The starting design was a 68-residue minibinder directed against a bacterial YncE family protein.

Target sequence: MFVNLEDSSAVQVLDTRTLKPVARWPLWPGTEPTGLAIDRERHRLFAVCADSLMIVMDSENGRVIASLPIGRGVDAAGFDPATRRAYSSNGVGSLTVVQEESPDSIRVLENVATQPGARTMALDEKSHRVLLVSANFGPPPAPTPERPHPRGPVLPGSFVLLVYGE

Starting design: MAFEIYNIDKVFDEIFEILEKYSKRGPHKKRDKKFRRLLRSHLDVPDSEIDALIDLIIAEYEWRYRRQ

Predicted structure:
Amino acid sequence: MFVNLEDSSAVQVLDTRTLKPVARWPLWPGTEPTGLAIDRERHRLFAVCADSLMIVMDSENGRVIASLPIGRGVDAAGFDPATRRAYSSNGVGSLTVVQEESPDSIRVLENVATQPGARTMALDEKSHRVLLVSANFGPPPAPTPERPHPRGPVLPGSFVLLVYGE
Amino acid sequence: MAFEIYNIDKVFDEIFEILEKYSKRGPHKKRDKKFRRLLRSHLDVPDSEIDALIDLIIAEYEWRYRRQ
Repeated sequence: MFVNLEDSSAVQVLDTRTLKPVARWPLWPGTEPTGLAIDRERHRLFAVCADSLMIVMDSENGRVIASLPIGRGVDAAGFDPATRRAYSSNGVGSLTVVQEESPDSIRVLENVATQPGARTMALDEKSHRVLLVSANFGPPPAPTPERPHPRGPVLPGSFVLLVYGE
Repeated sequence: MAFEIYNIDKVFDEIFEILEKYSKRGPHKKRDKKFRRLLRSHLDVPDSEIDALIDLIIAEYEWRYRRQ
């Protein structure tokens, strides 16, 4: 079992039965990972990191296979075993599509324009489509001790479903 | 490669009312059934995508309206 350690910029490996740590693998040059996806068949981890890198890592030994440019504001990662595509949803307003051509040849296929704030994504492995829901917000109100990071109102007409794929 | 955009603003008020009514207590089976019916009436996407959308919309609502 694999878990991102954001503060350590590493992947923690856990024994699936005991949940005890068995290894910790650095993600350098990636820092502060958020999303993590796996290709179980080819033993590849895809960690999306706050420094705008996707780190591709061997899930058996922790060797960094690739460091790929993605967008800013990363949140989620996905992997579709049928297409062997990995995904990074970037809050700046893009979806990075990565193609696993072989276990050792992984490249950015494209960056698709989405919408600023479109971070949360779902991958449907039956349709092979990536789904994002997003809205835009107006200016936030002044912070208070009870609400130090208040949200702005949702802008009318800004709620969208974004579907990538065929 | 295709990228499709669906405006869901029309159904948003109904989604919001359902979330407010059911998210306060109890099991969410009835909520999810209402969501599925509502989404199917406005979107022509496979059933597996409807199910993924229910979870996605709930997560986005919780993140944006209730937890921040």

The binder's N-terminal strand paired with the target strand running through Leu161 and Val163. Its first helix lay over target Phe159, while its third helix crossed the neighbouring sheet, from target Asp124 and Arg129 to Phe137. All structures and effects on binding described here were predicted by computation, and none was measured. Each step applied swaps to the best design so far, called the reference, and was compared with it.

## Step 1: E49K/L53F

E49K/L53F was predicted to be deleterious. Binder Glu49, on the third helix, had formed a salt bridge with target Arg129 and a hydrogen bond to Ser127, while binder Leu53 rested on target Leu161. The variant could not be placed reliably. Lysine may have been repelled by the arginine, although the bulkier phenylalanine could also have contributed.

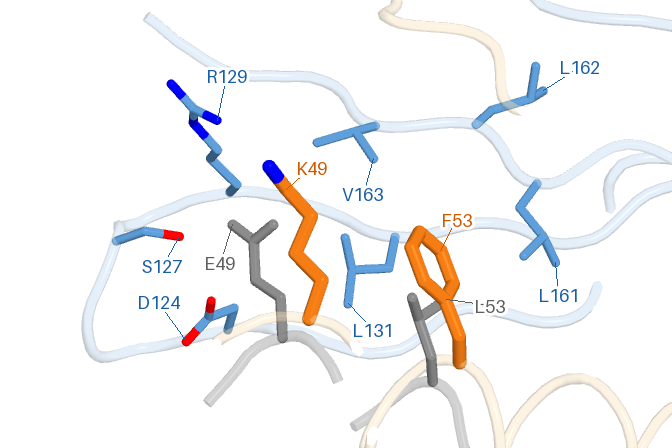
E49K/L53F near target Asp124, Arg129 and Leu161, with old side chains in gray, new ones in orange and target residues in blue. In every panel, a dashed line is a polar contact in that particular model; some don't hold up in repeat predictions, and the text doesn't count them.

## Step 2: D9I/L43I

A large predicted loss followed D9I/L43I. Asp9, on the binder's first helix, had hydrogen-bonded to the backbone of target Gly157, which an isoleucine side chain cannot do. Binder Leu43, in a loop, had only grazed target Leu161. Losing the polar bond was a plausible cause, but no dependable model of the complex emerged.

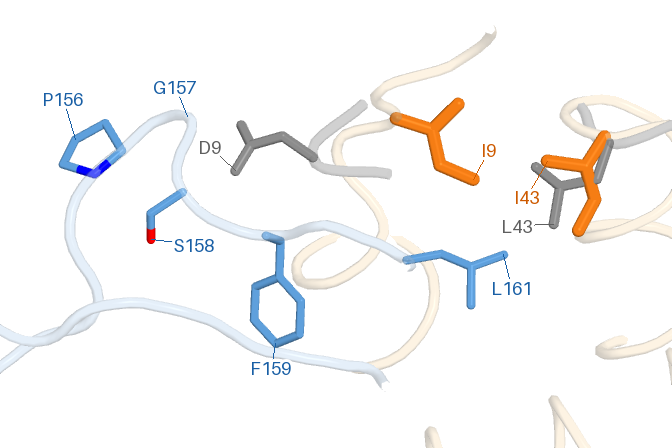
D9I/L43I near target Gly157 and Leu161, with the variant superimposed on the earlier design's pose.

## Step 3: I5F/L56Y/R64N

I5F/L56Y/R64N was predicted to be strongly deleterious. Ile5 on the binder strand had lain against target Val160 and Leu162. On the binder's third helix, Arg64 had touched target Phe137, and Leu56 had filled a largely nonpolar patch including target Ala122, Leu131 and Val133. Aromatic rings may have fitted poorly, though the binding mode was too uncertain to tell.

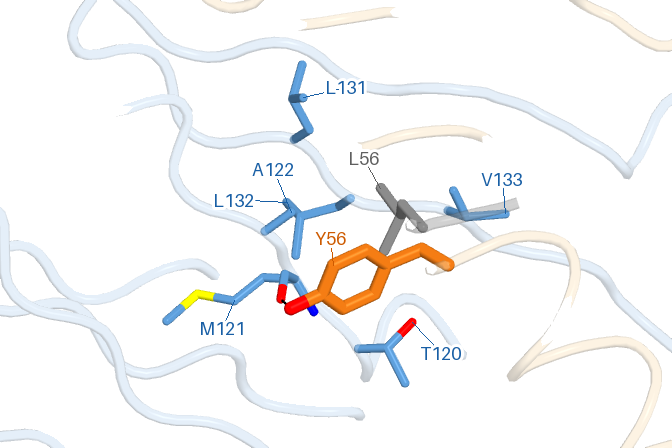
L56Y among target Thr120, Ala122, Leu131 and Val133.

## Step 4: E4Q/F12Y/Y65Q

The predicted effect of E4Q/F12Y/Y65Q was neutral, so it was not retained. Binder Gln4 kept its backbone bond to target Val163 but gave up the salt bridge to Arg129. Binder Tyr12 preserved the packing on target Phe159, reached Phe137 and Val154, and hydrogen-bonded to Arg151, which binder position 65 no longer brushed. These changes may have offset one another.

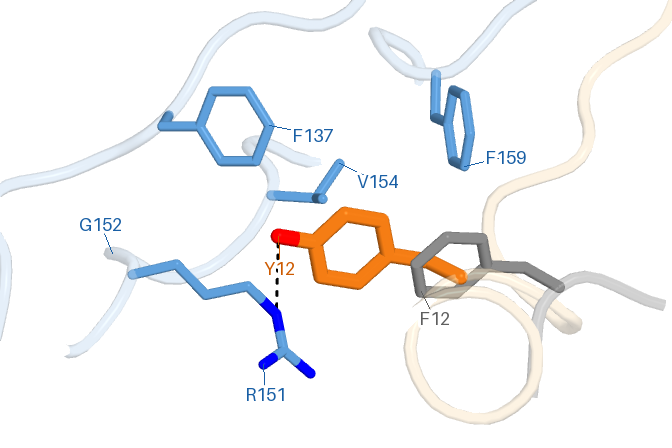
F12Y beside target Phe137, Arg151, Val154 and Phe159.

## Step 5: A52M/L53W/Q68E

A52M/L53W/Q68E was also predicted to be neutral. On the binder's third helix, Met52 extended over target Ala122 to Asp124, and Trp53 spread from target Leu161 onto Leu131 and Val163. The binder's terminal Glu68 made no lasting contact, and its Ser48 lost a hydrogen bond to target Asp124. Larger side chains thus fitted here without evident benefit.

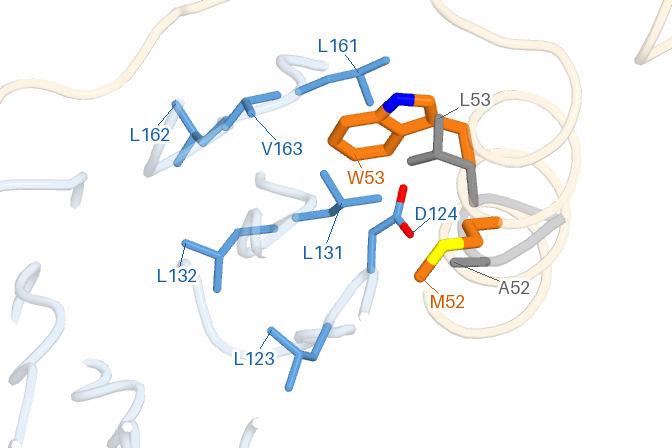
A52M and L53W against target Asp124, Leu131, Leu161 and Val163.

## Step 6: F3Q

F3Q was predicted to be beneficial and became the reference. Phe3 on the binder strand had packed broadly against target Val112, Thr114 and Leu162 to Tyr164. Glutamine touched only Tyr164 but hydrogen-bonded to it, while binder Met1 settled onto target Val112. This lone swap suggested that a polar partner for the tyrosine suited the site better than a broad ring.

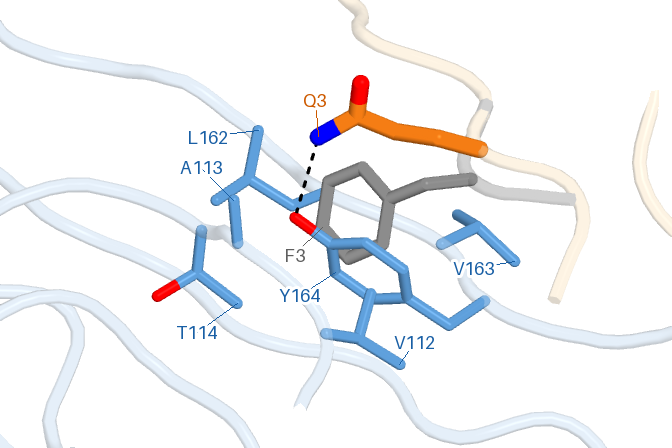
F3Q near target Val112, Thr114 and Tyr164.

## Step 7: Y6W

Y6W alone produced a large predicted loss. Tyr6 on the binder strand had paired with the backbone of target Leu161 and packed against Leu161 and Val163. No trustworthy pose was found with tryptophan, whose larger ring may have crowded the strand pairing.

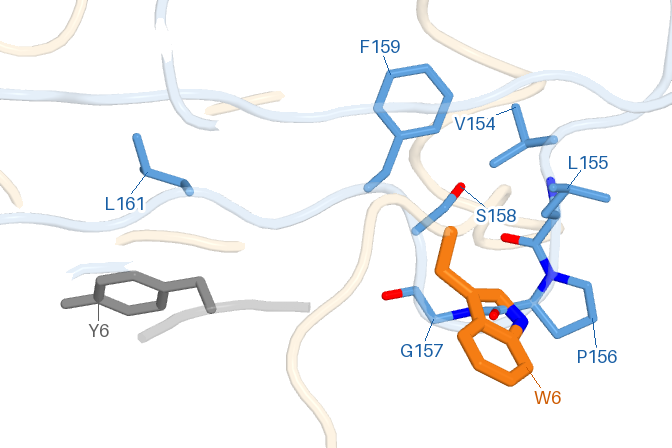
Y6W near target Phe159 and Leu161, with the variant overlaid on the earlier design's pose.

## Step 8: E4I/I8E/L56H

E4I/I8E/L56H was predicted to be highly deleterious. The swaps removed the binder's Glu4 salt bridge to target Arg129, put a charge where its loop residue Ile8 had packed on target Phe159 to Leu161, and replaced Leu56 with a polar ring. The complex could not be modelled with confidence. Polar groups on nonpolar surfaces offered one explanation, but no swap was isolated.

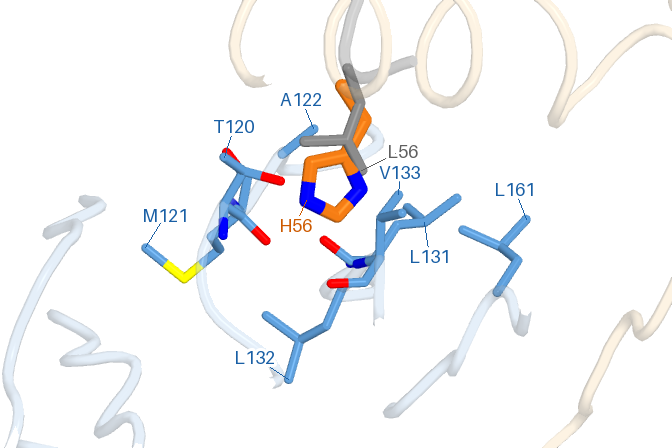
L56H near target Met121, Ala122, Leu131 and Val133.

## Step 9: F12Y/L43V/Y61W

F12Y/L43V/Y61W gave a predicted gain and was carried forward. Binder Tyr12 left target Val133 but packed on Phe137, Val154 and Phe159, and hydrogen-bonded to Arg151 and the Gly152 backbone. Binder Val43 still touched target Leu161, and Trp61 had no stable contact. The tyrosine hydroxyl was the likeliest contributor, although F12Y had been neutral in different company in step 4.

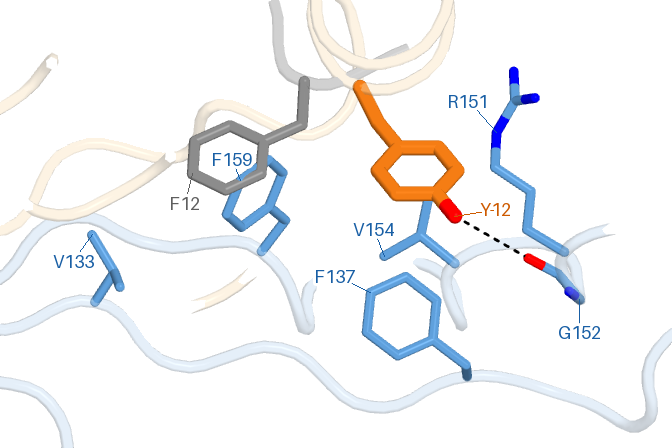
F12Y with target Phe137, Arg151, Gly152 and Phe159.

## Step 10: I5V/D13E/L56H

For I5V/D13E/L56H, the predicted loss was large. Binder Val5 kept the contacts of isoleucine, and Glu13 lost only a marginal approach to target Arg151. Binder His56 hydrogen-bonded to target Thr120 but no longer packed on Leu131 and Leu132. Every variant replacing Leu56 had fared badly, which suggested a need for aliphatic packing, though other swaps were always present.

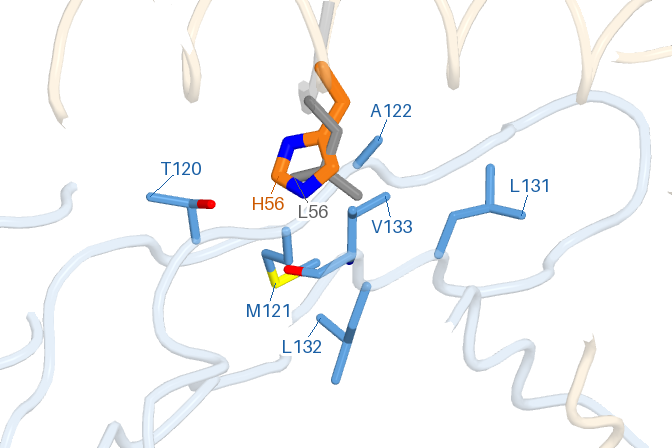
L56H beside target Thr120, Leu131 and Leu132.

## Step 11: P46R/E60Q

P46R/E60Q was predicted to be deleterious. Arg46, in a binder loop, brought a positive charge against target Arg129, which proline had scarcely reached. Gln60 on the binder's third helix lost the hydrogen bond to target Thr120 and most of the packing on Val133. Binder Gln3 also left target Tyr164. Repulsion and lost bonds could both have mattered.

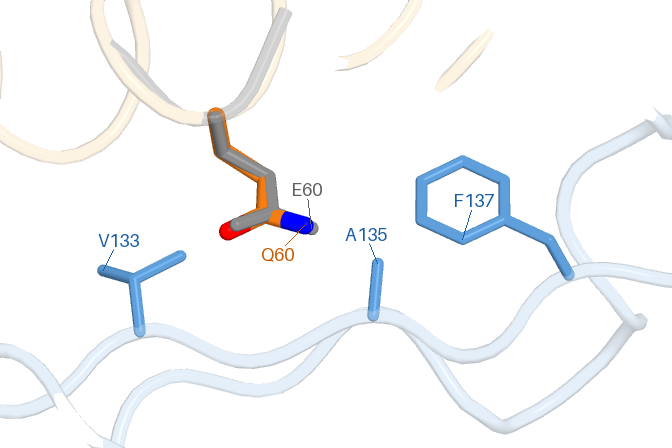
E60Q near target Val133, Ala135 and Phe137, with the old binder superimposed on the new pose.

## Step 12: E4D/Y6K/E49D

A severe predicted loss accompanied E4D/Y6K/E49D. Both binder glutamates had formed salt bridges with target Arg129, and the shorter aspartates may have fallen short of it. Lysine replaced the binder ring that covered target Leu161 and Val163. Without a reliable pose, these possibilities could not be separated.

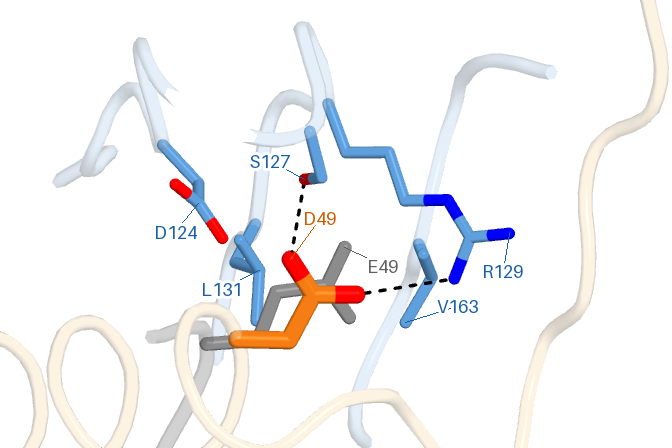
E49D near target Asp124, Ser127 and Arg129.

## Step 13: A2S/I15L/V45D

A2S/I15L/V45D was predicted to be strongly deleterious. In the binder, Ala2 had paired with the backbone of target Gly165, Ile15 had packed on target Phe159, and the loop residue Val45 had skimmed target Arg129. The variant's placement was uncertain, and these modest contacts did not explain so large an effect.

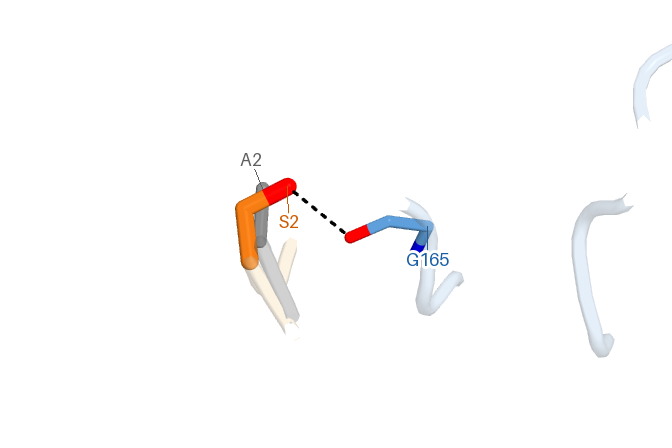
A2S beside target Gly165.

## Step 14: I5T/I8V

I5T/I8V was neutral in the prediction and was set aside. Binder Thr5 still packed on target Val160 and Leu162. Binder Val8 kept its backbone bond and packing with target Phe159, exchanging Val160 for Leu161. Both positions appeared to tolerate smaller branched side chains.

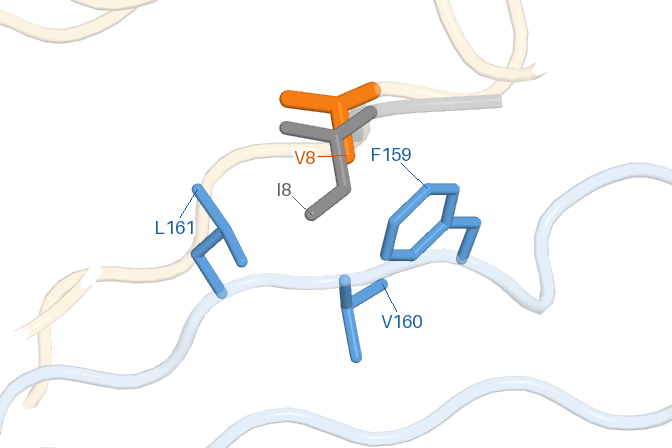
I8V against target Phe159, Val160 and Leu161.

## Step 15: Y6F/A52F/W63E

Y6F/A52F/W63E resulted in a predicted loss. Binder Phe6 reproduced the contacts of tyrosine. Binder Phe52 packed on target Ala122 and Asp124, but nearby Ser48 lost its bond to that aspartate, and binder Glu63 gave up the tryptophan's contact with target Arg119. The helix swaps therefore seemed the likelier cause.

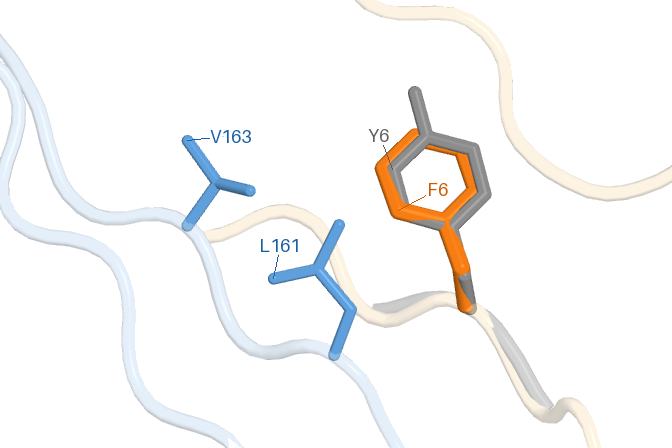
Y6F against target Leu161 and Val163.

## Step 16: M1F/S48E

M1F/S48E was predicted to be deleterious. Phe1 broadened the binder's N-terminal packing to include target Tyr87, Val97 and Glu166. On the third helix, however, Glu48 replaced a hydrogen bond to target Asp124 with a nearby like charge. That repulsion may have outweighed the added packing.

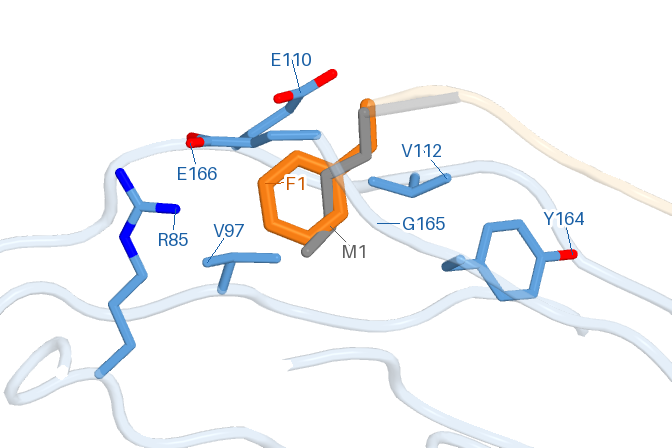
M1F among target Val97, Val112, Tyr164 and Glu166.

## Step 17: E49F

The single swap E49F caused a large predicted loss. Phenylalanine packed on target Arg129, Leu131, Leu161 and Val163, but forfeited the salt bridge to Arg129 and the hydrogen bond to Ser127. These polar interactions apparently mattered more than nonpolar contact or relief from the charge of target Asp124, consistent with steps 1 and 12.

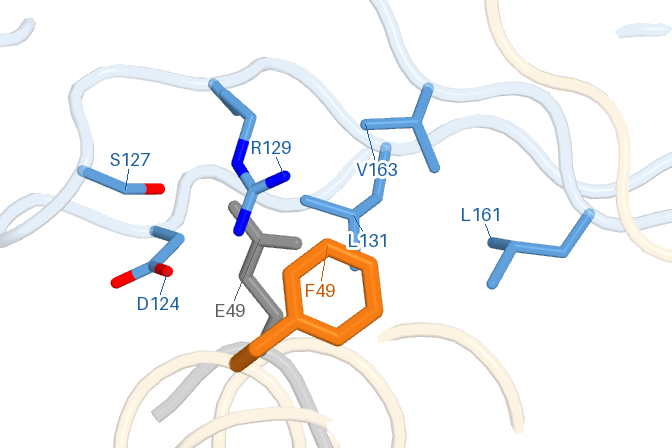
E49F near target Ser127, Arg129, Leu131 and Val163.

## Step 18: E4I/I8L

E4I/I8L was predicted to be beneficial and became the reference. Binder Ile4 lost the salt bridge to target Arg129 but kept its backbone bond to Val163, while binder Leu8 held target Phe159 and released Val160. Binder Arg64 gained a bond to the target's Ala135 backbone. The contacts did not clearly explain the gain, although isoleucine's preference for strands may have helped. E4I alone was thus unlikely to account for step 8.

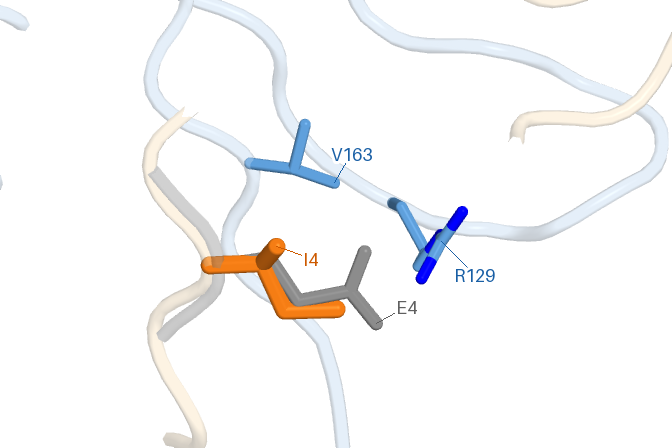
E4I near target Arg129 and Val163.

## Step 19: A2K/A52L/R64Y

A predicted gain came with A2K/A52L/R64Y, which was retained. Binder Lys2 kept its pairing with target Gly165 and added contact with Glu166. Binder Leu52 packed on target Ala122 and Asp124, where alanine had made little contact. Binder Tyr64 stayed on target Phe137, reached Arg151, and bonded to the backbone of Gly152 instead of Ala135. Any of these could have contributed.

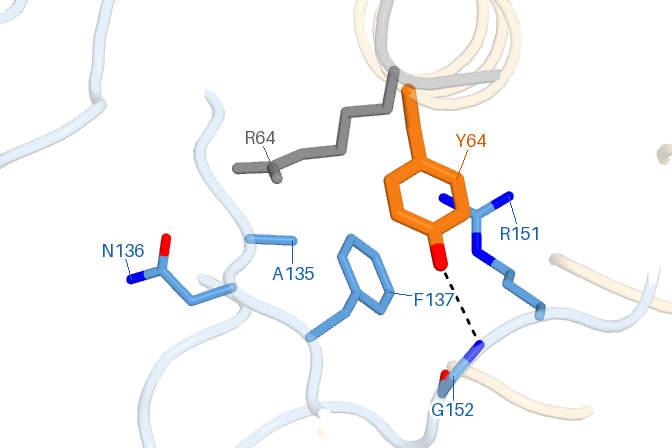
R64Y among target Ala135, Phe137, Arg151 and Gly152.

## The final design

The best design overall was that of step 19, carrying A2K/F3Q/E4I/I8L/F12Y/L43V/A52L/Y61W/R64Y. Its interface was modelled with confidence, and its predicted gain over the start was large.

Final design: MKQIIYNLDKVYDEIFEILEKYSKRGPHKKRDKKFRRLLRSHVDVPDSEIDLLIDLIIAEWEWYYRRQ

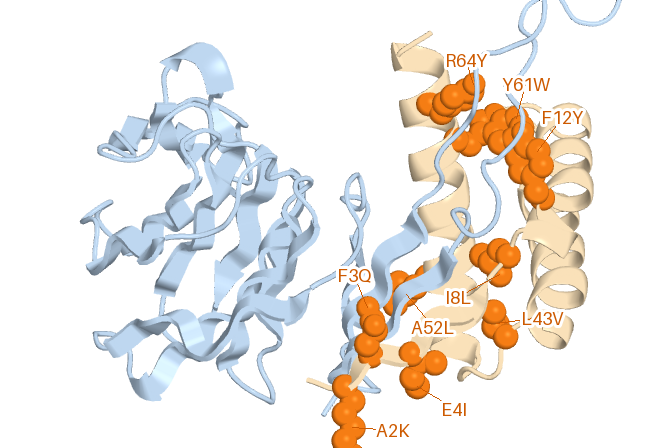
The final complex, with the target in pale blue, the binder in pale orange and side chains that differ from the start as orange spheres.

## What the target favored

The predictions favored a binder strand paired along target Phe159 to Gly165, with glutamine at position 3 for target Tyr164, a ring no larger than tyrosine at 6, and an aliphatic residue at 8. Position 4 did not need its salt bridge. Binder Asp9 bonded to the target's Gly157 backbone, and tyrosines at 12 and 64 combined packing on target Phe137 with hydrogen bonds to the Arg151–Gly152 loop.

On the binder's third helix, the predictions favored Glu49 for target Arg129 and Ser127, Leu56 for the nonpolar patch, Ser48 for target Asp124 and Glu60 for target Thr120, with room for leucine at 52. The clearest swaps to avoid were tryptophan at 6 and phenylalanine at 49, each tested alone. Combined swaps also argued against polar rings at 56, a charge at 8, and new like charges beside target Arg129 or Asp124.